# Reading the interface of a minibinder for L-ectoine synthase

The target, L-ectoine synthase from Pseudomonadota: MIVKNLEDVAGTKGEAHGNKWHSMRLLHAEDGMGVTLTDSILEEGFKMTLWQKNHLEACYCLEGEGTVEELDTGTVHEIRAGTLYAMNAYDRHRIHAKTRMRIVCTFVPALTGTETHDEDGSLSNS

The starting minibinder, 71 residues long: SFAAEARRLQDFILREIGGDPDLPEEDIIDMFEGMMMIDAAWSGAHSEEDEQLMAELLAEFRERLREYRAQ

Modelled complex:
Amino acid sequence: MIVKNLEDVAGTKGEAHGNKWHSMRLLHAEDGMGVTLTDSILEEGFKMTLWQKNHLEACYCLEGEGTVEELDTGTVHEIRAGTLYAMNAYDRHRIHAKTRMRIVCTFVPALTGTETHDEDGSLSNS
Amino acid sequence: SFAAEARRLQDFILREIGGDPDLPEEDIIDMFEGMMMIDAAWSGAHSEEDEQLMAELLAEFRERLREYRAQ
Repeated sequence: MIVKNLEDVAGTKGEAHGNKWHSMRLLHAEDGMGVTLTDSILEEGFKMTLWQKNHLEACYCLEGEGTVEELDTGTVHEIRAGTLYAMNAYDRHRIHAKTRMRIVCTFVPALTGTETHDEDGSLSNS
Repeated sequence: SFAAEARRLQDFILREIGGDPDLPEEDIIDMFEGMMMIDAAWSGAHSEEDEQLMAELLAEFRERLREYRAQ
């Protein structure tokens, strides 16, 4: 049985942030559920073009409004509280937060977190 | 290493969509940048040296894409 509170993720390896985004990983690969689950905040104006080539991703919007654009078709979908969007074919997409958004995302298979990590913990290439 | 992984991502993106006439160069570049920045954030790569490496990889990818499309 796994029970976690979101506030317990802060300050752990399950927390990451970047420009206008913050994410809390609630299920990790080592938890044995076969899925990574995140609770993320996208600040107003967040925009990013993404292609998750190794994981199917589904996102459920809890708060806020935004858009997701399918790059292959140019189709733009409105996102609001209660909207699910899922990249079920490793879809190339662009996410834009019109307001601050909160989303819960799943990744299958689970993210290992080490695929891009240097053995010494830095980005340097020797 | 992160650079090696980033270059594998560059290779993959070029192979799969580098020549796609319906995708503007800037969309392809944005895609590489977005994925690289997410990977860096989760790996804890926040130093000035790490930021410089990412800028160099982004510049490298812009040139690689330009060359790829010129063929």

The site combined a stretch of target strands with their neighbouring loops. On one side lay target Trp51, surrounded by binder Phe12, Ile13, Glu16 and Ile17 from helix 1 and Met31 and Met35 from helix 2. Nearby, binder Asp27 formed a salt bridge with target Arg94. Further along helix 2, Ile38 met target Met48 and Leu50, Ala41 met target Trp21, and Trp42 reached the patch around target Arg25.

Nothing here was measured in the laboratory: all structures and effects on binding were predicted by a model. Each mutant was built from the best design so far, called the working design, and compared with it.

## 1. Trp42Glu

Binder Trp42 rested against target Gly14, Glu15, Ala16, Ser23 and Arg25. Replacing it with glutamate left predicted binding essentially unchanged. The binder shifted, bringing Glu42 against target Arg25, Leu111, Thr112 and Gly113. Binder Ala41 left target Trp21, while Asp27 gained a hydrogen bond to target Thr49. The new contacts may have offset the loss of the ring. The mutation was not kept.

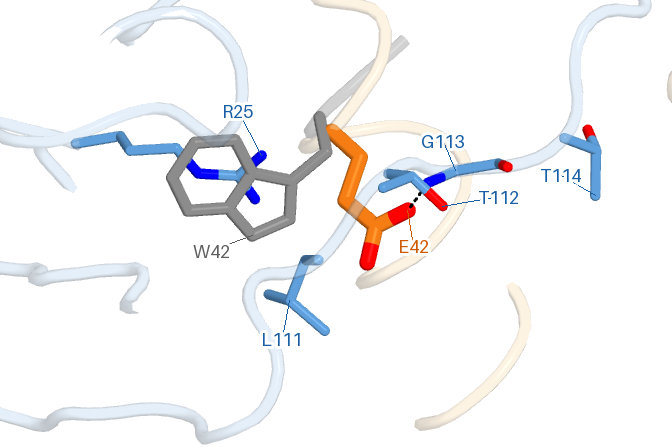
Trp42Glu near target Arg25 and Leu111 to Thr114, with the old binder laid onto the new pose, the old side chain gray, the new one orange and target residues blue. Throughout, dashed lines are the polar contacts of just the one model drawn; only those that persist from model to model count as bonds in the text.

## 2. Trp42Tyr and Met54Phe

This mutant put a smaller aromatic ring at the target's Arg25 patch and also changed Met54, a helix 3 residue with no stable target contact. The modelled interaction got weaker. The binder could not be placed reliably, so its contacts offered no explanation, and neither mutation could be singled out.

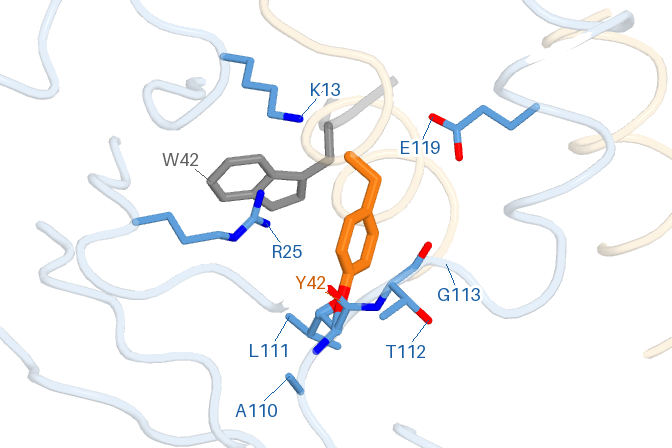
Trp42Tyr, with target residues including Lys13, Arg25 and Leu111.

## 3. Phe12Tyr and Asp50Pro

Binder Phe12 lay against target Trp51 and Lys53, whereas Asp50 in helix 3 had no regular partner on the target. Predicted binding stayed about level, and the starting sequence remained the working design. In a different pose, Tyr12 hydrogen-bonded to target Lys53 but no longer touched Trp51, perhaps an even trade. Pro50 made no lasting contact.

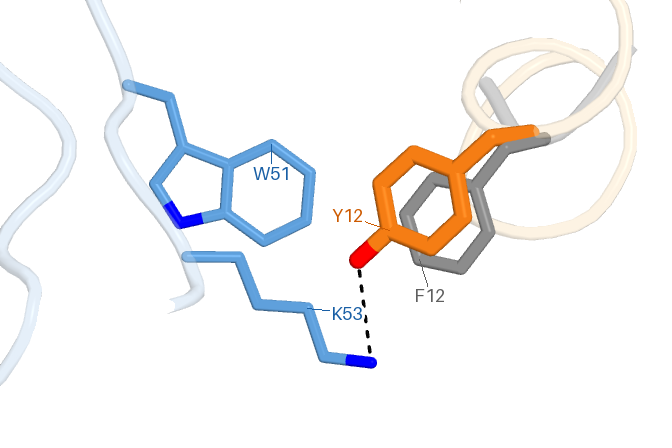
Phe12Tyr beside target Trp51 and Lys53, with the old binder overlaid on the new pose.

## 4. Ala45Ser

Ala45, in the binder loop after helix 2, had no persistent contact with the target. Serine made no appreciable difference to predicted binding and was not retained. Although the pose shifted, the added hydroxyl found no steady partner.

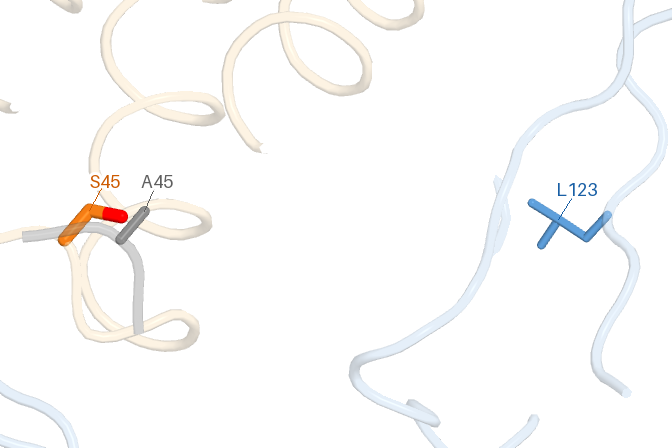
Ala45Ser, shown with target Leu123.

## 5. Met31Ile

Binder Met31 sat on helix 2 against target Thr49, Trp51 and Arg92. With isoleucine there, predicted binding was greatly improved, and this mutant became the working design. Ile31 kept those neighbours and added target Leu71, while a shift in pose brought binder Asp39 into a hydrogen bond with target His117. Isoleucine is branched and less flexible than methionine, so it probably fitted the surface between target Trp51 and Leu71 more snugly.

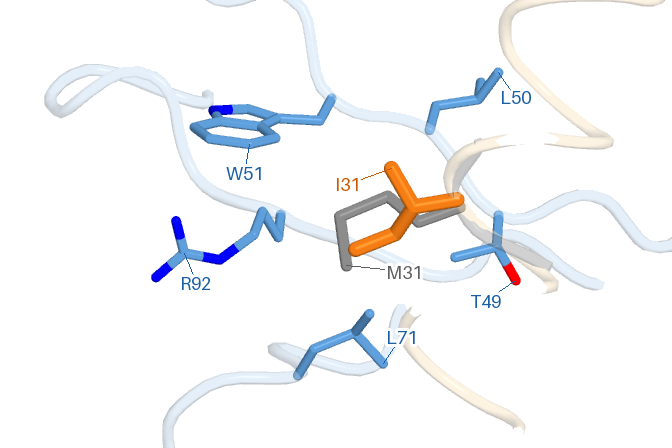
Met31Ile among target Thr49, Leu50, Trp51, Leu71 and Arg92.

## 6. Arg8Lys, Ile31Phe and Met35Lys

Binder Arg8 in helix 1 only grazed target Asp118. Ile31 occupied the site just described, and Met35 covered target Leu50 and Trp51. Changing all three sharply reduced predicted binding and left no trustworthy pose. Phenylalanine may have been too bulky, or lysine may have brought charge onto a nonpolar surface, but the effects could not be separated.

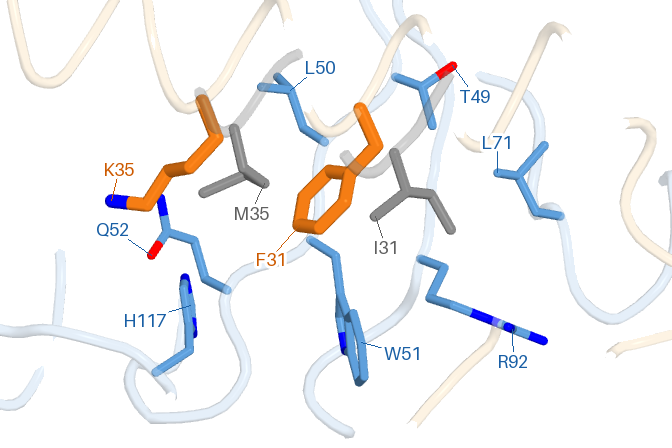
Ile31Phe and Met35Lys, with target residues including Leu50, Trp51, Leu71 and Arg92.

## 7. Trp42Glu

The first mutation returned, now alongside Ile31. In this working design, binder Trp42 touched target Trp21 as well as its original partners. The modelled interaction became much weaker. Glu42 formed a salt bridge with target Arg25 but also approached the negative charge of target Glu30. The binder shifted, separating its Phe12 from target Trp51 and its Ile17 from target Arg92.

The better-fitting Ile31 design may have depended on the broad tryptophan ring more than the starting design did. A mutation tolerated in one background can be costly in another.

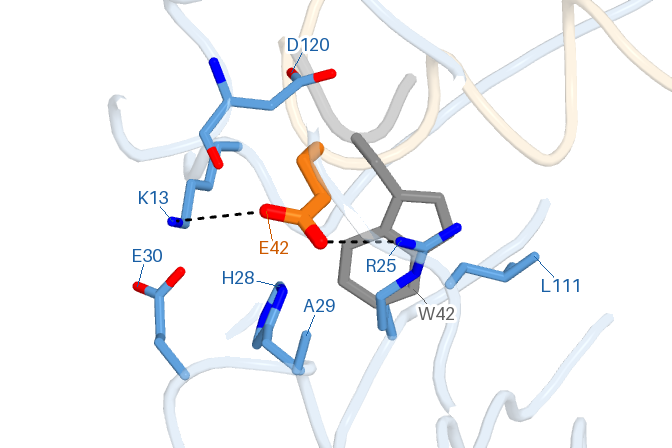
Trp42Glu near target Arg25, Glu30 and Leu111, with the old binder superimposed on the new pose.

## 8. Phe12Glu and Trp42Glu

Glutamate replaced both binder Phe12, beside target Trp51 and Lys53, and Trp42, on the target's Arg25 patch. Predicted binding was greatly reduced. The binder adopted another pose, with salt bridges from Glu12 to target Lys53 and from Glu42 to target Arg25. Since Trp42Glu alone had been very costly in this background, the result said little about Phe12Glu.

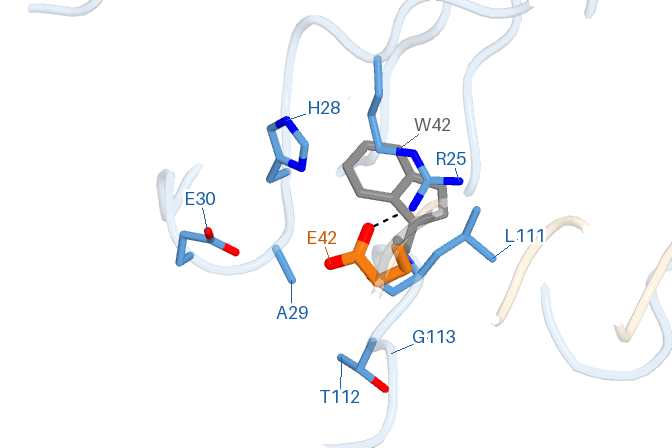
Trp42Glu with target Arg25, Glu30 and Leu111 to Gly113, the old binder laid onto the new pose.

## 9. Glu5Arg and Phe12Glu

On binder helix 1, Glu5 touched target Thr116, and Phe12 leaned on target Trp51 and Lys53. The modelled interaction got stronger, and both mutations joined Ile31 in the working design.

Arg5 still touched target Thr116, while Glu12 gave up Trp51 and formed a salt bridge with Lys53. Binder Arg8 paired with target Asp118 and binder Asp27 reached target Leu71, although contacts with target His117 and between Ile31 and target Thr49 were lost. Better charge pairing was a plausible cause, but the credit belonged to the two mutations together.

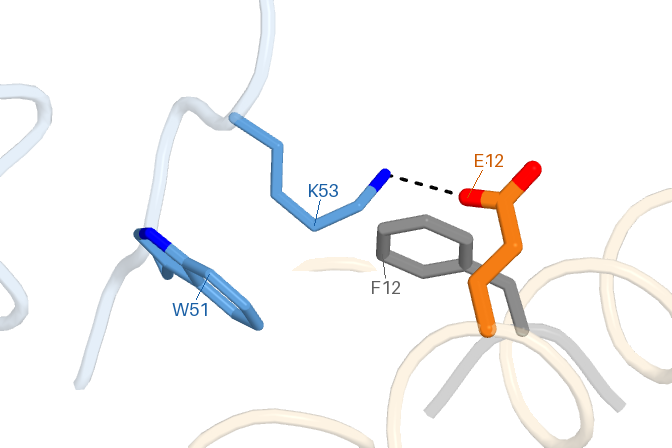
Phe12Glu beside target Trp51 and Lys53.

## 10. Met37Glu

Met37 on binder helix 2 only brushed target Met48. Predicted binding was about the same with glutamate, so the working design stood. Glu37 was just as marginal, suggesting that this position contributed little. The salt bridge from binder Arg8 to target Asp118 disappeared without evident cost.

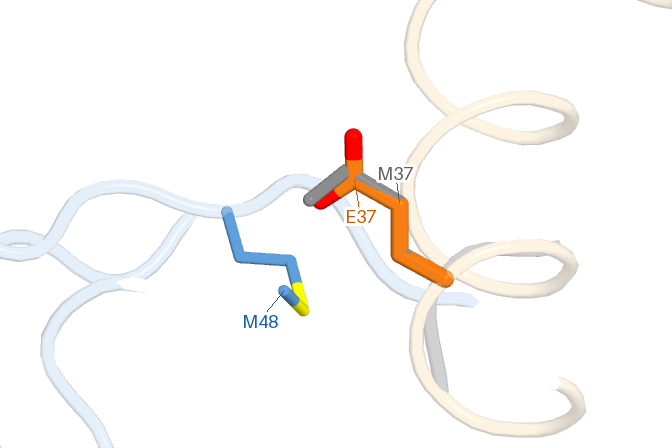
Met37Glu next to target Met48.

## 11. Arg5Met, Gly34Glu and Ala45Ile

Binder Arg5 touched target Thr116, Gly34 in helix 2 skimmed target Met48, Thr49 and Leu50, and Ala45 had no steady partner. This combination made the modelled interaction far weaker.

In a shifted pose, Met5 met target His117 and Ile45 remained unengaged. Glu34 lay against target Leu50 and hydrogen-bonded to Gln52 and the Trp51 backbone, but sat near target Glu57. Crowding and charge repulsion where glycine had allowed a close approach may have outweighed those bonds, though Gly34Glu was never tried alone.

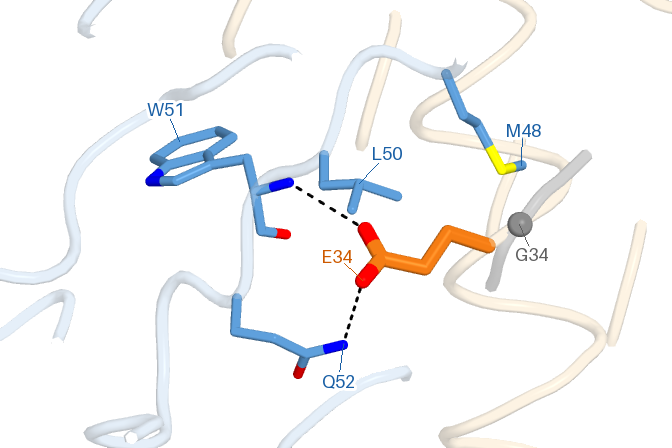
Gly34Glu with target Met48, Leu50, Trp51 and Gln52, the old binder overlaid on the new pose.

## 12. Asp22Asn and Met37Glu

Asp22, in the loop after binder helix 1, had no stable target contact, and Met37 lay at the fringe of target Met48. Mutating both left predicted binding effectively unchanged. The replacements were as peripheral as the originals, and the mutant was set aside.

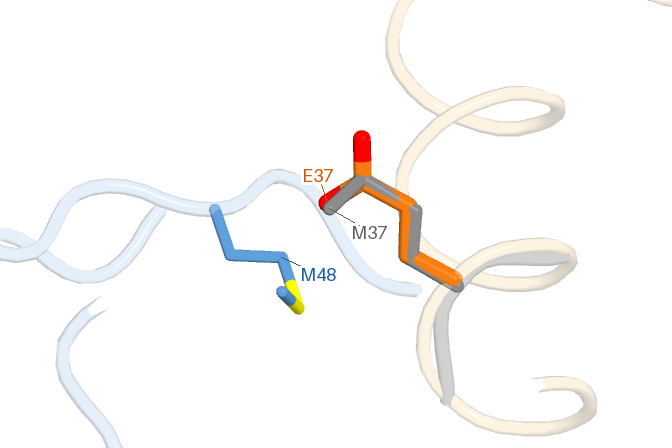
Met37Glu, shown with target Met48.

## 13. Ser43Asn

Ser43 on binder helix 2 made no lasting contact with the target. Asparagine reduced predicted binding. It too lacked a partner, so local contacts did not explain the loss. Elsewhere, binder Asp20 came close to target Asp72, a possible source of repulsion.

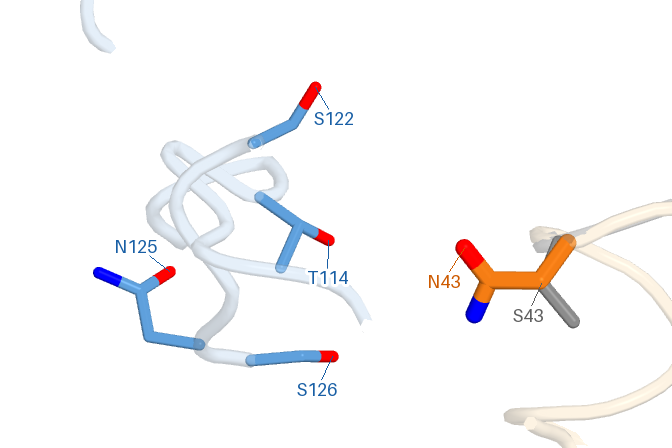
Ser43Asn with target Thr114, Ser122, Asn125 and Ser126.

## 14. Glu16Phe and Asp50Tyr

Binder Glu16 lay against target Trp51, while Asp50 had no consistent target contact. A large drop in predicted binding followed. Phe16 touched target Trp51 and Lys53, and Tyr50 found no partner. Binder Asp20 again approached target Asp72, and binder Arg8 lost its salt bridge. Removing a negative charge near target Lys53 may have hurt, although Asp50Tyr could also have contributed.

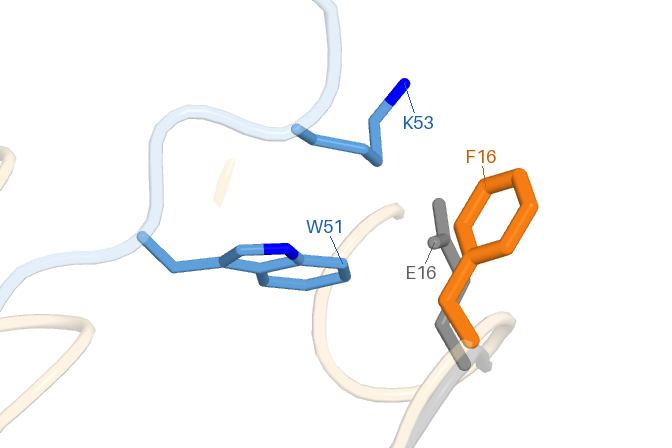
Glu16Phe beside target Trp51 and Lys53.

## 15. Leu23Met and Ala41Gly

Binder loop residue Leu23 nestled against target Leu71 and Arg92, and Ala41 against target Trp21. The modelled interaction weakened greatly. In a different pose, Met23 retained only Arg92, and Gly41 exchanged Trp21 for glancing contacts. Both positions lost nonpolar contacts, and glycine also tends to loosen helices, so either mutation could have been responsible.

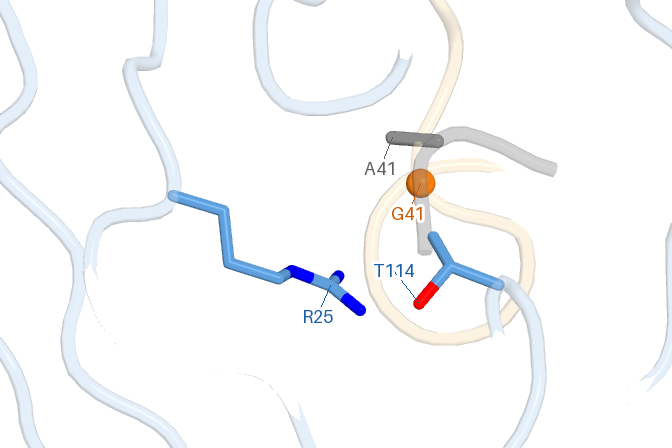
Ala41Gly with target Arg25 and Thr114, the old binder superimposed on the new pose.

## 16. Asp22Asn, Met37Glu and Ala45Leu

Of these binder residues, only Met37 reached the target, lightly touching Met48. Predicted binding improved, and all three mutations entered the working design. The difference from mutant 12 was Ala45Leu, which pointed to leucine as the cause, at least in this combination. Leu45 itself made no steady target contact, but its neighbour His46 now lay against target His17. Leucine may have repositioned the loop in a way that serine had not; any effect of isoleucine in mutant 11 was obscured by the accompanying mutations.

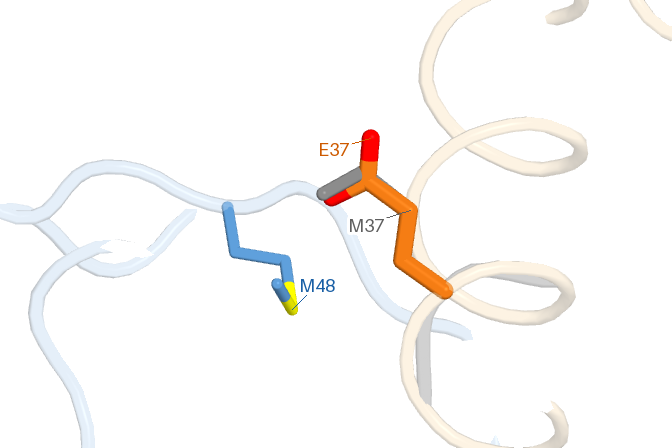
Met37Glu alongside target Met48.

## The resulting design and what the target wants

The best design overall: SFAARARRLQDEILREIGGDPNLPEEDIIDIFEGMMEIDAAWSGLHSEEDEQLMAELLAEFRERLREYRAQ

It carried Glu5Arg, Phe12Glu, Asp22Asn, Met31Ile, Met37Glu and Ala45Leu. Its interface was modelled with confidence, and its predicted binding was greatly improved over the start.

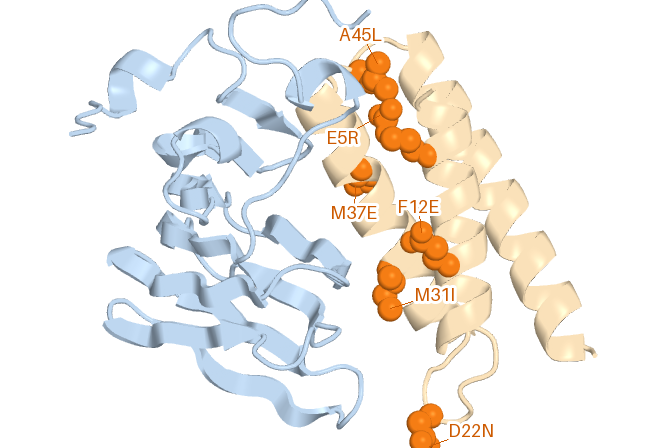
The whole final complex, with the target pale blue, the binder pale orange and side chains that differ from the start as orange spheres.

The predictions favored a nonpolar face on binder helix 2. Its clearest preference was for branched Ile31 against target Trp51, Leu71 and Arg92, with binder Ile17, Leu23 and Met35 covering the surrounding surface. Further along, binder Ile38 and Ala41 met target Trp21, and the large ring of Trp42 covered the target's Arg25 patch. Leucine was favored at binder position 45, perhaps by helping His46 reach target His17.

Around this core, the favored design matched acidic side chains to the target's positive charges: binder Glu12 and Glu16 to Lys53, and binder Asp27 and Asp30 to Arg94. Binder positions 22 and 37 tolerated the changes tried.

The predictions argued against asparagine at binder position 43 and, once Ile31 was present, glutamate at 42. With less certainty, because these came in combinations, they also disfavored phenylalanine at 16 or 31, charge at 34 or 35, methionine at 23, glycine at 41 and tyrosine at 42. New salt bridges and hydrogen bonds did not guarantee stronger predicted binding, especially when they came with a displaced pose or a like charge nearby.